User: How can a small protein grip a surface that combines a strand edge needing hydrogen bonds, greasy helices and scattered charges? My target is a short chain dehydrogenase from Rickettsia, and I have an 87-residue minibinder.

Target: MFAETFIAPLEVVRYFGPKLHDNSSIVVISGSSSKNYSSDYANTNVIRLAWSGEIKNLMYFFADRKMRVNSISPGIVLTQHHEDRIRAQAISNNISYKAQLSQDTSAIPLKSYATKEDVANLAIFLLSNKASSLNGINVLLDGGESSAY

Starting binder: MSEEEEEELEERFKRFPAFPLPGGIFALQEPIESEEERRRIIPLILEMLEDPDYSEFSKIKSPKEREKALEELFEEILEELEEEEEE

Folding the sequences together gives this model.
Amino acid sequence: MFAETFIAPLEVVRYFGPKLHDNSSIVVISGSSSKNYSSDYANTNVIRLAWSGEIKNLMYFFADRKMRVNSISPGIVLTQHHEDRIRAQAISNNISYKAQLSQDTSAIPLKSYATKEDVANLAIFLLSNKASSLNGINVLLDGGESSAY
Amino acid sequence: MSEEEEEELEERFKRFPAFPLPGGIFALQEPIESEEERRRIIPLILEMLEDPDYSEFSKIKSPKEREKALEELFEEILEELEEEEEE
Repeated sequence: MFAETFIAPLEVVRYFGPKLHDNSSIVVISGSSSKNYSSDYANTNVIRLAWSGEIKNLMYFFADRKMRVNSISPGIVLTQHHEDRIRAQAISNNISYKAQLSQDTSAIPLKSYATKEDVANLAIFLLSNKASSLNGINVLLDGGESSAY
Repeated sequence: MSEEEEEELEERFKRFPAFPLPGGIFALQEPIESEEERRRIIPLILEMLEDPDYSEFSKIKSPKEREKALEELFEEILEELEEEEEE
């Protein structure tokens, strides 16, 4: 689980980052939640801490290039695919789409999933000069769903 | 590949200011300073979010096979970027 999920994105950054200009910026969008059997849920906080640590390692790896590397962890993002899945669930449960969405998000403090636009706006900010002092961080954009840092 | 060939590919690659990479990664080589630049980049990120290509690399477990796949991917990405520029 760790090797397959973490290493591939990190390998892409480690391979392509050296090929970019100095002062470039990278954002990694961790759009996959861990696919989850019961034991995998028990390790969710460990996985997120390991991810944050690896983003810090990328920051140090590129420090002499003056590159910034940050990540976003949005949880579930309302893509067309997820909206369609929620509609199918609503039909199966014989309730409205709105009711199904309300049930699915009830445990999230903000009672909603992030939109694609929410993620894109944050990504643009992290990539911009307005975020020039943000480096090596992972930003949870999940409405407060995760209790981990 | 030779050092000369890799340097050539890297110089061609550096001409592109902004692009998605597999794994949910977006790279920016030049700052976003204007609304026009922002309008050009946002659709690229939105498209990436609908189809973030994770699965191919996560299934390749050998480090040597992954490195070779990344080299092939580099050439493919560069060709795609150059085709889009010509259009």

Reply: It has to pair with the backbone and cover nonpolar side chains without stranding charges. Every structure and outcome here is a computed prediction, with no binding measurements behind it. Each candidate is compared with the template, the best design so far. Mutations are always in the binder, and the residues they contact are the target's.

User: Binder loop residues P22 and G23 only graze the target, P22 at V12 and G23 at P9 and I29. What's P22->I + G23->Q likely to do to binding?

Reply: Likely diminish it greatly, by prediction. I22 rests against target V12, and Q23 brushes S32. The loop may depend on proline's rigidity or glycine's backbone freedom to turn.

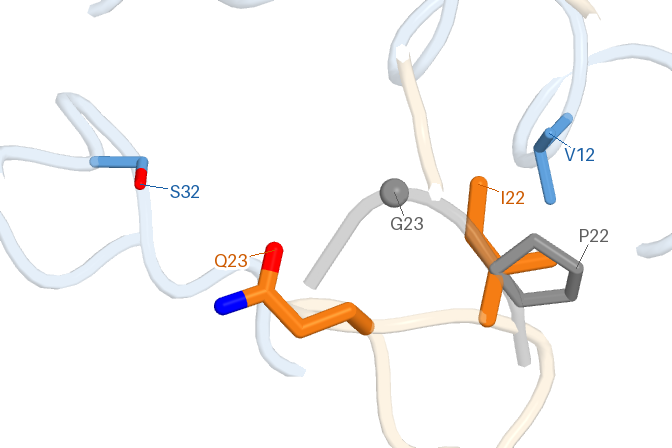
P22->I + G23->Q is shown near target V12 and S32, with old side chains gray (overlaid on the new pose), new ones orange and target residues blue. These views use one predicted model apiece and draw its polar contacts as dashes; only those that persist from model to model count as bonds in the text.

User: Binder R66 forms a salt bridge with target E11, and L70 touches V12 and Y15. Hypothetically, would R66->S + L70->M make binding worse or better?

Reply: Much worse, as modelled. M70 keeps both contacts, but S66 hardly reaches E11. Losing the charge pair is a plausible cause, though contacts with target K19, L20 and H21 also suffer.

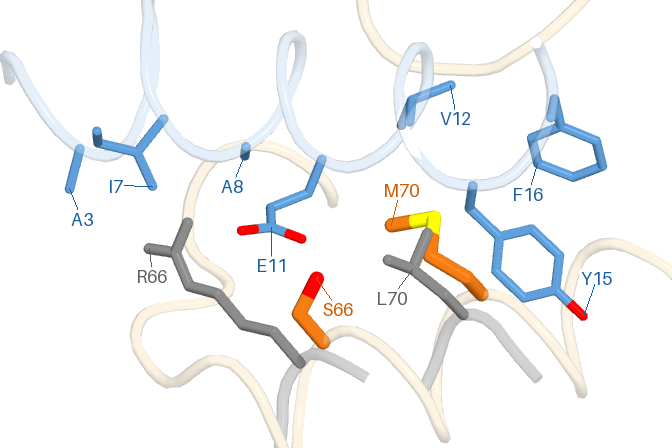
R66->S + L70->M is shown with target E11, V12 and Y15.

User: Binder F19 touches target L20, G23 grazes P9 and I29, L46 covers K116, E117 and A120, and E50 engages T79, Q80 and K116. Is F19->D + G23->A + L46->V + E50->Y a gain or a loss?

Reply: Seemingly a large loss in predicted binding. No reliable pose emerges, so contacts cannot identify the culprit.

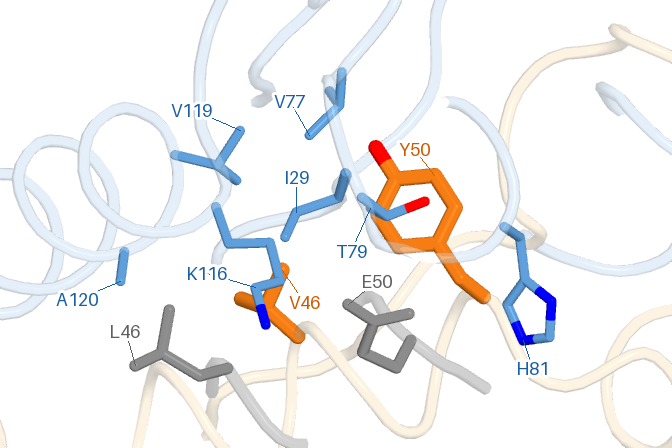
L46->V + E50->Y is shown with target T79, K116 and A120.

User: Binder K14 lies against target K19 and H21, with a backbone hydrogen bond to H21, and L73 touches F16. True or false: K14->R + L73->M weakens predicted binding.

Reply: False, it is predicted to strengthen, and this becomes the template. R14 keeps those contacts, adds L20 and hydrogen-bonds to the backbone of P18 and K19, while M73 only brushes F16. Arginine's branched donor group probably suits these carbonyls at a helix end, despite target R65 nearby, but neither mutation is tested alone.

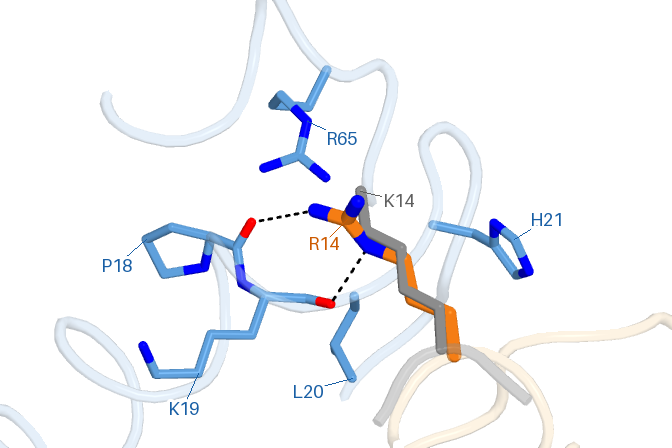
K14->R is shown with target P18, K19, L20, H21 and R65.

User: Binder L49 nestles among target I29, K116 and V119, and R66 pairs with E11. What's L49->G + R66->F likely to do?

Reply: Likely diminish computed binding. G49 holds nothing, and neighboring binder E50 loses target T79 and Q80. F66 touches A8 and E11 but cannot pair charges. Glycine may both leave a cavity and loosen its helix.

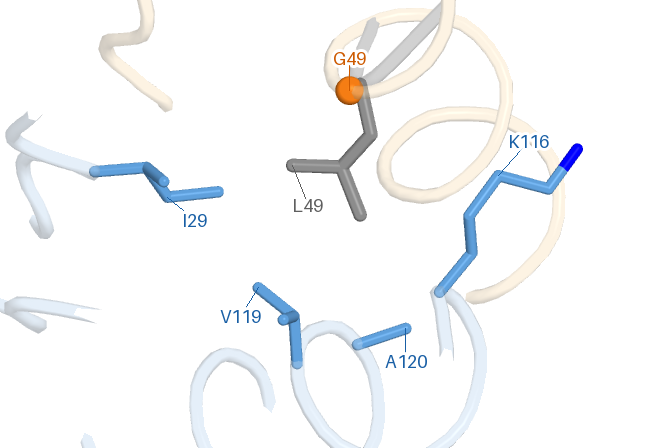
L49->G is shown with target I29, K116, V119 and A120.

User: Binder A27, on a strand, touches target L20, while R38 hydrogen-bonds to N121 and leans on I124. Would A27->S + R38->M make binding worse or better?

Reply: Far worse in the prediction, and the pose shifts. S27 merely skims L20 and S25, and M38 keeps only I124. A hydroxyl beside leucine and the missing hydrogen bond could both contribute.

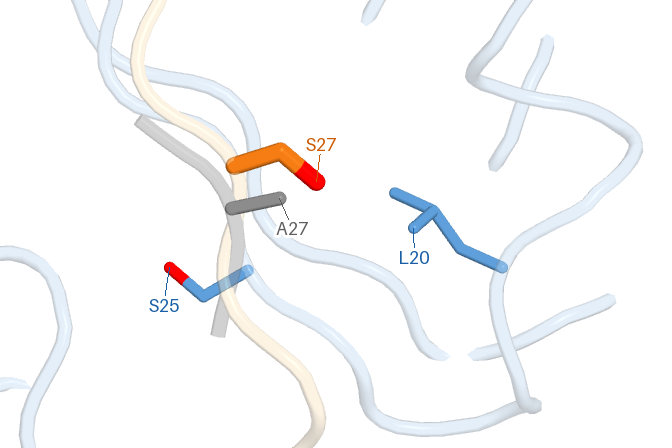
A27->S is shown with target L20 and S25.

User: Binder E10 pairs with target K19, and R14 grips the stretch from P18 to H21. In your view, is E10->R + R14->N a gain or a loss?

Reply: Seemingly a heavy loss, as computed. R10 still touches K19 but brings positive charge near target R65. N14 contacts only H21, probably being too short to reach the carbonyls.

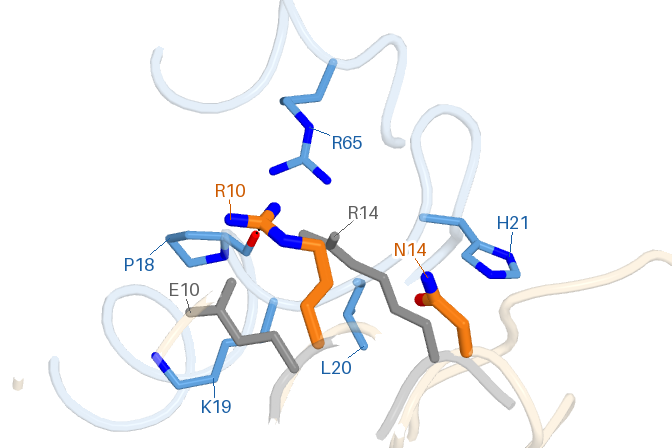
E10->R + R14->N is shown with target P18, K19, H21 and R65.

User: Binder E10 pairs with target K19, A27 touches L20, S58 grazes A8, and L78 has no lasting contact. True or false: E10->I + A27->V + S58->A + L78->V weakens predicted binding.

Reply: False, modelled binding strengthens, and all four enter the template. I10 lies along K19 without a salt bridge, V27 meets L20, A58 brushes E4 and A8, and V78 stays off the interface. Binder L21 and F57 gain target V12, and R14 adds a hydrogen bond to the L20 backbone. Valine's preference for strands may help, but the credit cannot be divided.

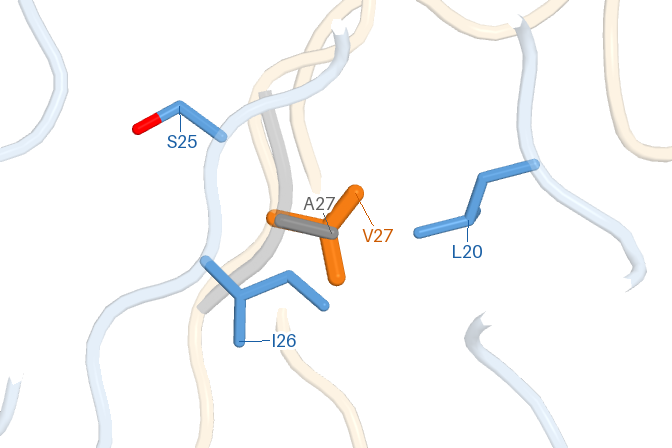
A27->V is shown with target L20, S25 and I26.

User: Binder A18 makes no stable contact, and M48 just reaches target I29. What's A18->G + M48->W likely to do?

Reply: Likely diminish predicted binding. W48 settles on I29, but binder I45, Y54 and K61 lose their holds on target A123, P9 and E4, respectively, despite gains elsewhere. The bulky ring may displace the binder, or glycine may loosen its strand.

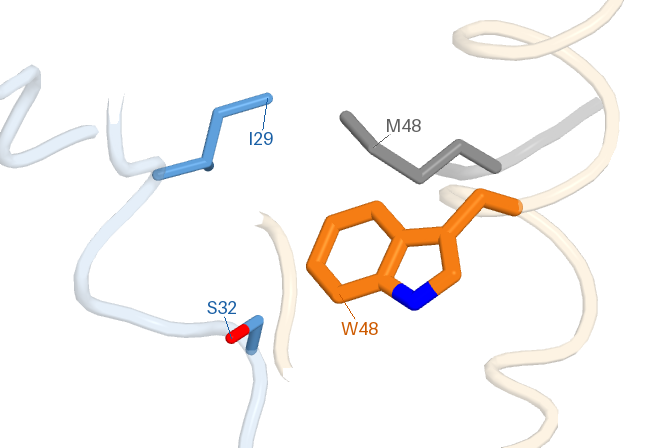
M48->W is shown with target I29 and S32.

User: Binder R14 holds target P18 through H21, I25 sits among P9, V12, V13 and V28, L49 meets I29, K116 and V119, and K59 has no steady partner. Would R14->L + I25->L + L49->Q + K59->L make binding worse or better?

Reply: Much worse, by prediction, with no trustworthy pose to inspect. Leucine's side chain cannot donate arginine's hydrogen bonds, and glutamine puts polarity in a greasy spot, so both are suspects.

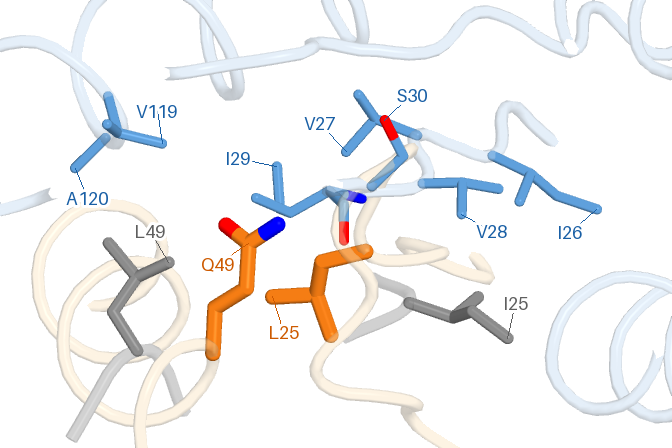
I25->L + L49->Q is overlaid on the template's pose near target V28, I29 and V119.

User: Binder L46 covers target K116, E117 and A120, and I77 touches F16. Is L46->Y + I77->V a gain or a loss?

Reply: Seemingly neither; the prediction is a wash, so the template stays. Both new side chains keep the same partners, suggesting some tolerance for size at these positions.

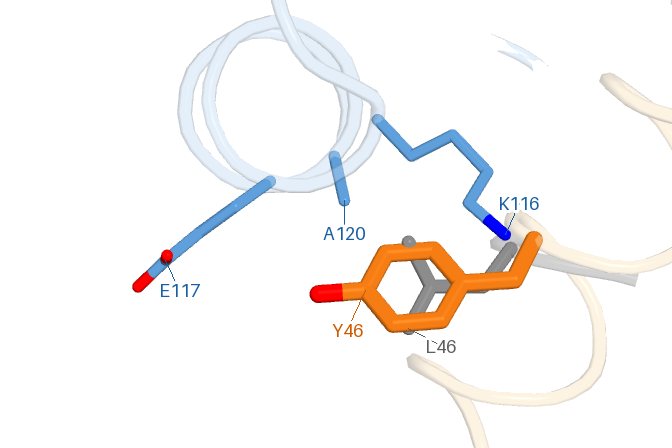
L46->Y is shown with target K116, E117 and A120.

User: Binder F19 now only grazes target L20, as M48 does I29. True or false: F19->V + M48->W weakens predicted binding.

Reply: True, it is expected to weaken. V19 has no steady contact, W48 rests on I29, and binder L21 and F57 lose target V12. Both W48 candidates break the salt bridge to target E4, casting suspicion on tryptophan without isolating it.

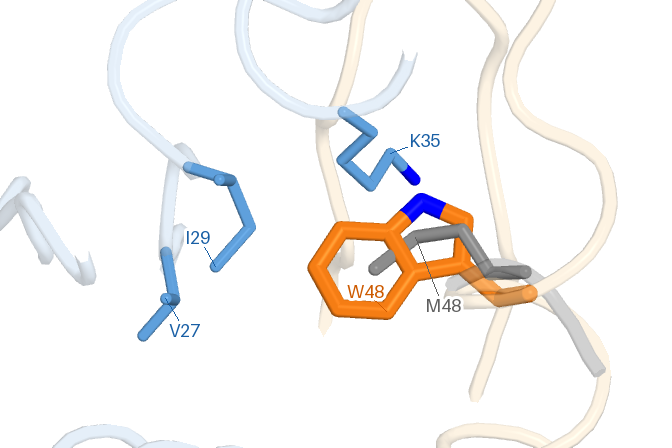
M48->W is shown with target V27, I29 and K35.

User: Binder R14 and Q29 both hold target L20 and H21, L28 pairs with S25 and touches L127, and M73 now rests on F16. What's R14->K + L28->M + Q29->I + M73->E likely to do?

Reply: Likely diminish modelled binding sharply. The pose is too uncertain to explain why. Lysine at 14 is compatible with the starting complex, so I suspect additional costs from removing Q29's hydrogen bond or placing charge against F16.

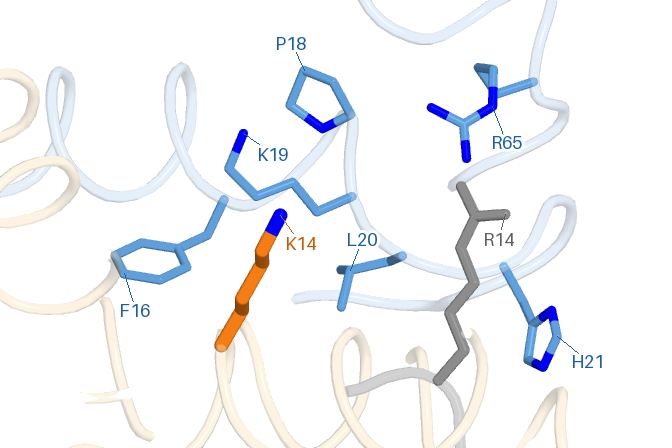
R14->K is overlaid on the template's pose near target P18, K19, L20 and H21.

User: Binder F26 pairs with the backbone of target V27 and covers L127, while I42 touches I124. Would F26->A + I42->E make binding worse or better?

Reply: Worse, as predicted. A26 keeps the backbone bond but loses L127, and E42 still meets I124. This nonpolar patch probably prefers substantial, uncharged partners.

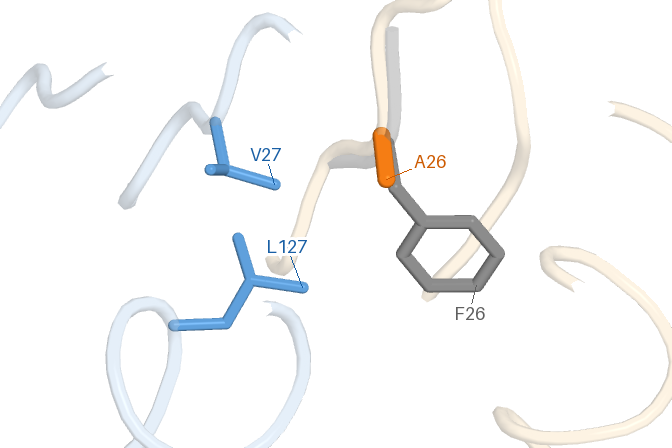
F26->A is shown with target V27 and L127.

User: Binder R15 has no regular partner, and L46 covers target K116, E117 and A120. Is R15->K + L46->Y a gain or a loss?

Reply: Seemingly neither, with computed binding about level and the template unchanged. K15 stays uninvolved, and Y46 keeps leucine's partners. Again the ring appears to fit without adding anything useful.

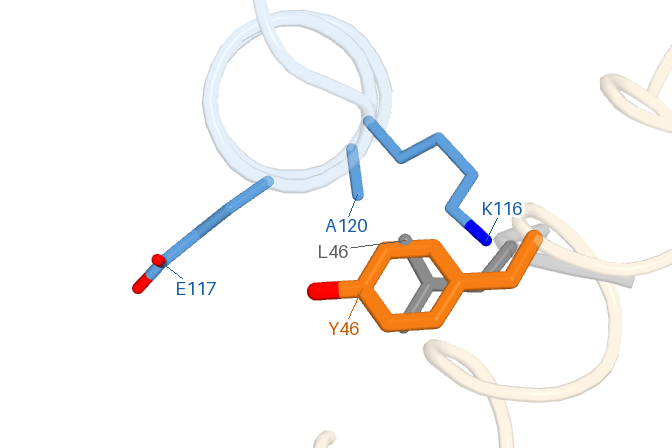
L46->Y is shown beside target K116, E117 and A120.

User: Binder E6 pairs with target K19, L28 meets S25 and L127, L70 touches Y15, and F74 spans Y15, F16 and K19. True or false: E6->W + L28->Y + L70->Y + F74->A weakens predicted binding.

Reply: True, it is predicted to become far weaker. W6 trades the salt bridge for Y15 and F16, Y28 keeps its contacts, Y70 moves to A8 and V12, and A74 loses touch. The added rings apparently cannot replace what is removed.

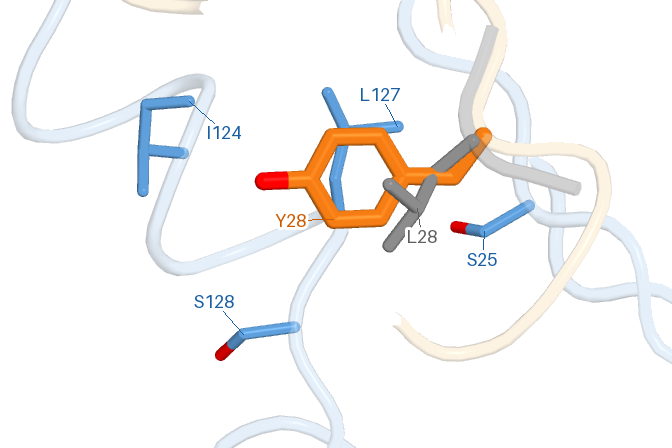
L28->Y is shown with target S25, I124, L127 and S128.

User: Binder F19 skims target L20, I25 sits among P9, V12, V13 and V28, L49 meets I29, K116 and V119, and F74 spans Y15, F16 and K19. What's F19->M + I25->F + L49->F + F74->W likely to do?

Reply: Likely diminish predicted binding greatly. M19 has no steady contact, F25 adds I26, F49 swaps I29 for target V77, and W74 keeps its partners. Binder E50 loses target T79 and its hydrogen bond to Q80. Larger rings may overfill spaces that are already snug.

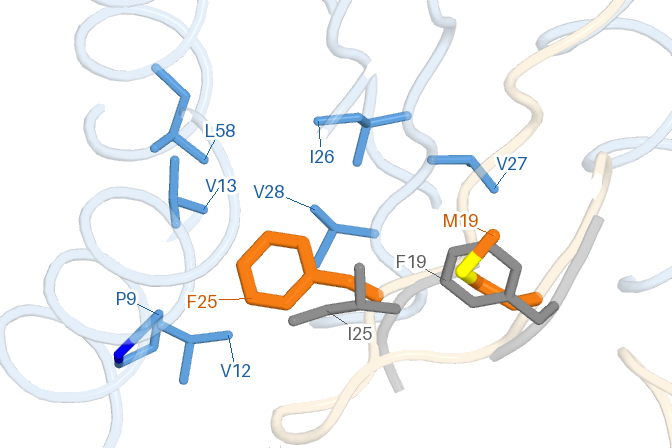
F19->M + I25->F is shown with target P9, V12, V13, I26 and V28.

User: Which design comes out best overall?

Reply: The template carrying E10->I + K14->R + A27->V + S58->A + L73->M + L78->V. It is predicted to bind far better than the start, with a confidently modelled interface.

Final binder: MSEEEEEELIERFRRFPAFPLPGGIFVLQEPIESEEERRRIIPLILEMLEDPDYSEFAKIKSPKEREKALEEMFEEIVEELEEEEEE

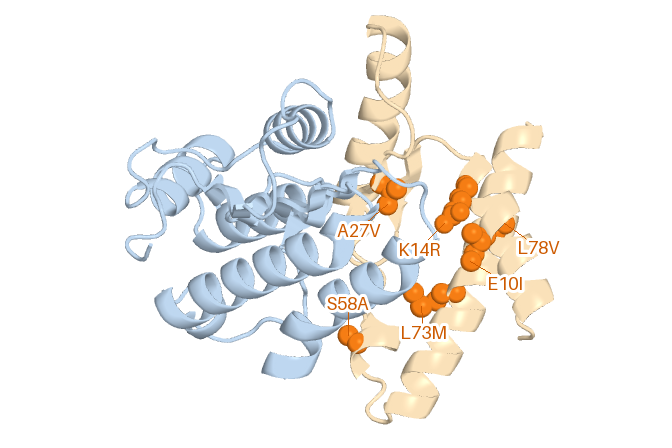
The final complex is shown with the target pale blue, the binder pale orange and the mutated side chains as orange spheres.

User: What does this target want from a binder?

Reply: The predictions favor a strand whose G24, F26 and L28 pair with the backbone of target I29, V27 and S25, flanked by well-fitted nonpolar side chains. On one side, binder I25 and V27 cover target V12, V13 and L20, while F13, M73, F74 and I77 surround target F16. On the other, binder F26, I42, I45 and L49 cover target L127, I124 and V119. Position 46 accepts leucine or tyrosine.

Around that core, they favor arginine at binder 14 to reach backbone carbonyls, hydrogen bonds from binder Q29 and R38, and salt bridges from binder E6, E50, K61 and R66 to target K19, K116, E4 and E11, respectively.

Because the mutations come in groups, individual preferences remain inferences. The predictions argue against replacing the binder's proline and glycine at 22 and 23, shrinking 26, 49 or 74, making 27, 42 or 73 polar, and forcing large rings into 25, 48 or 49.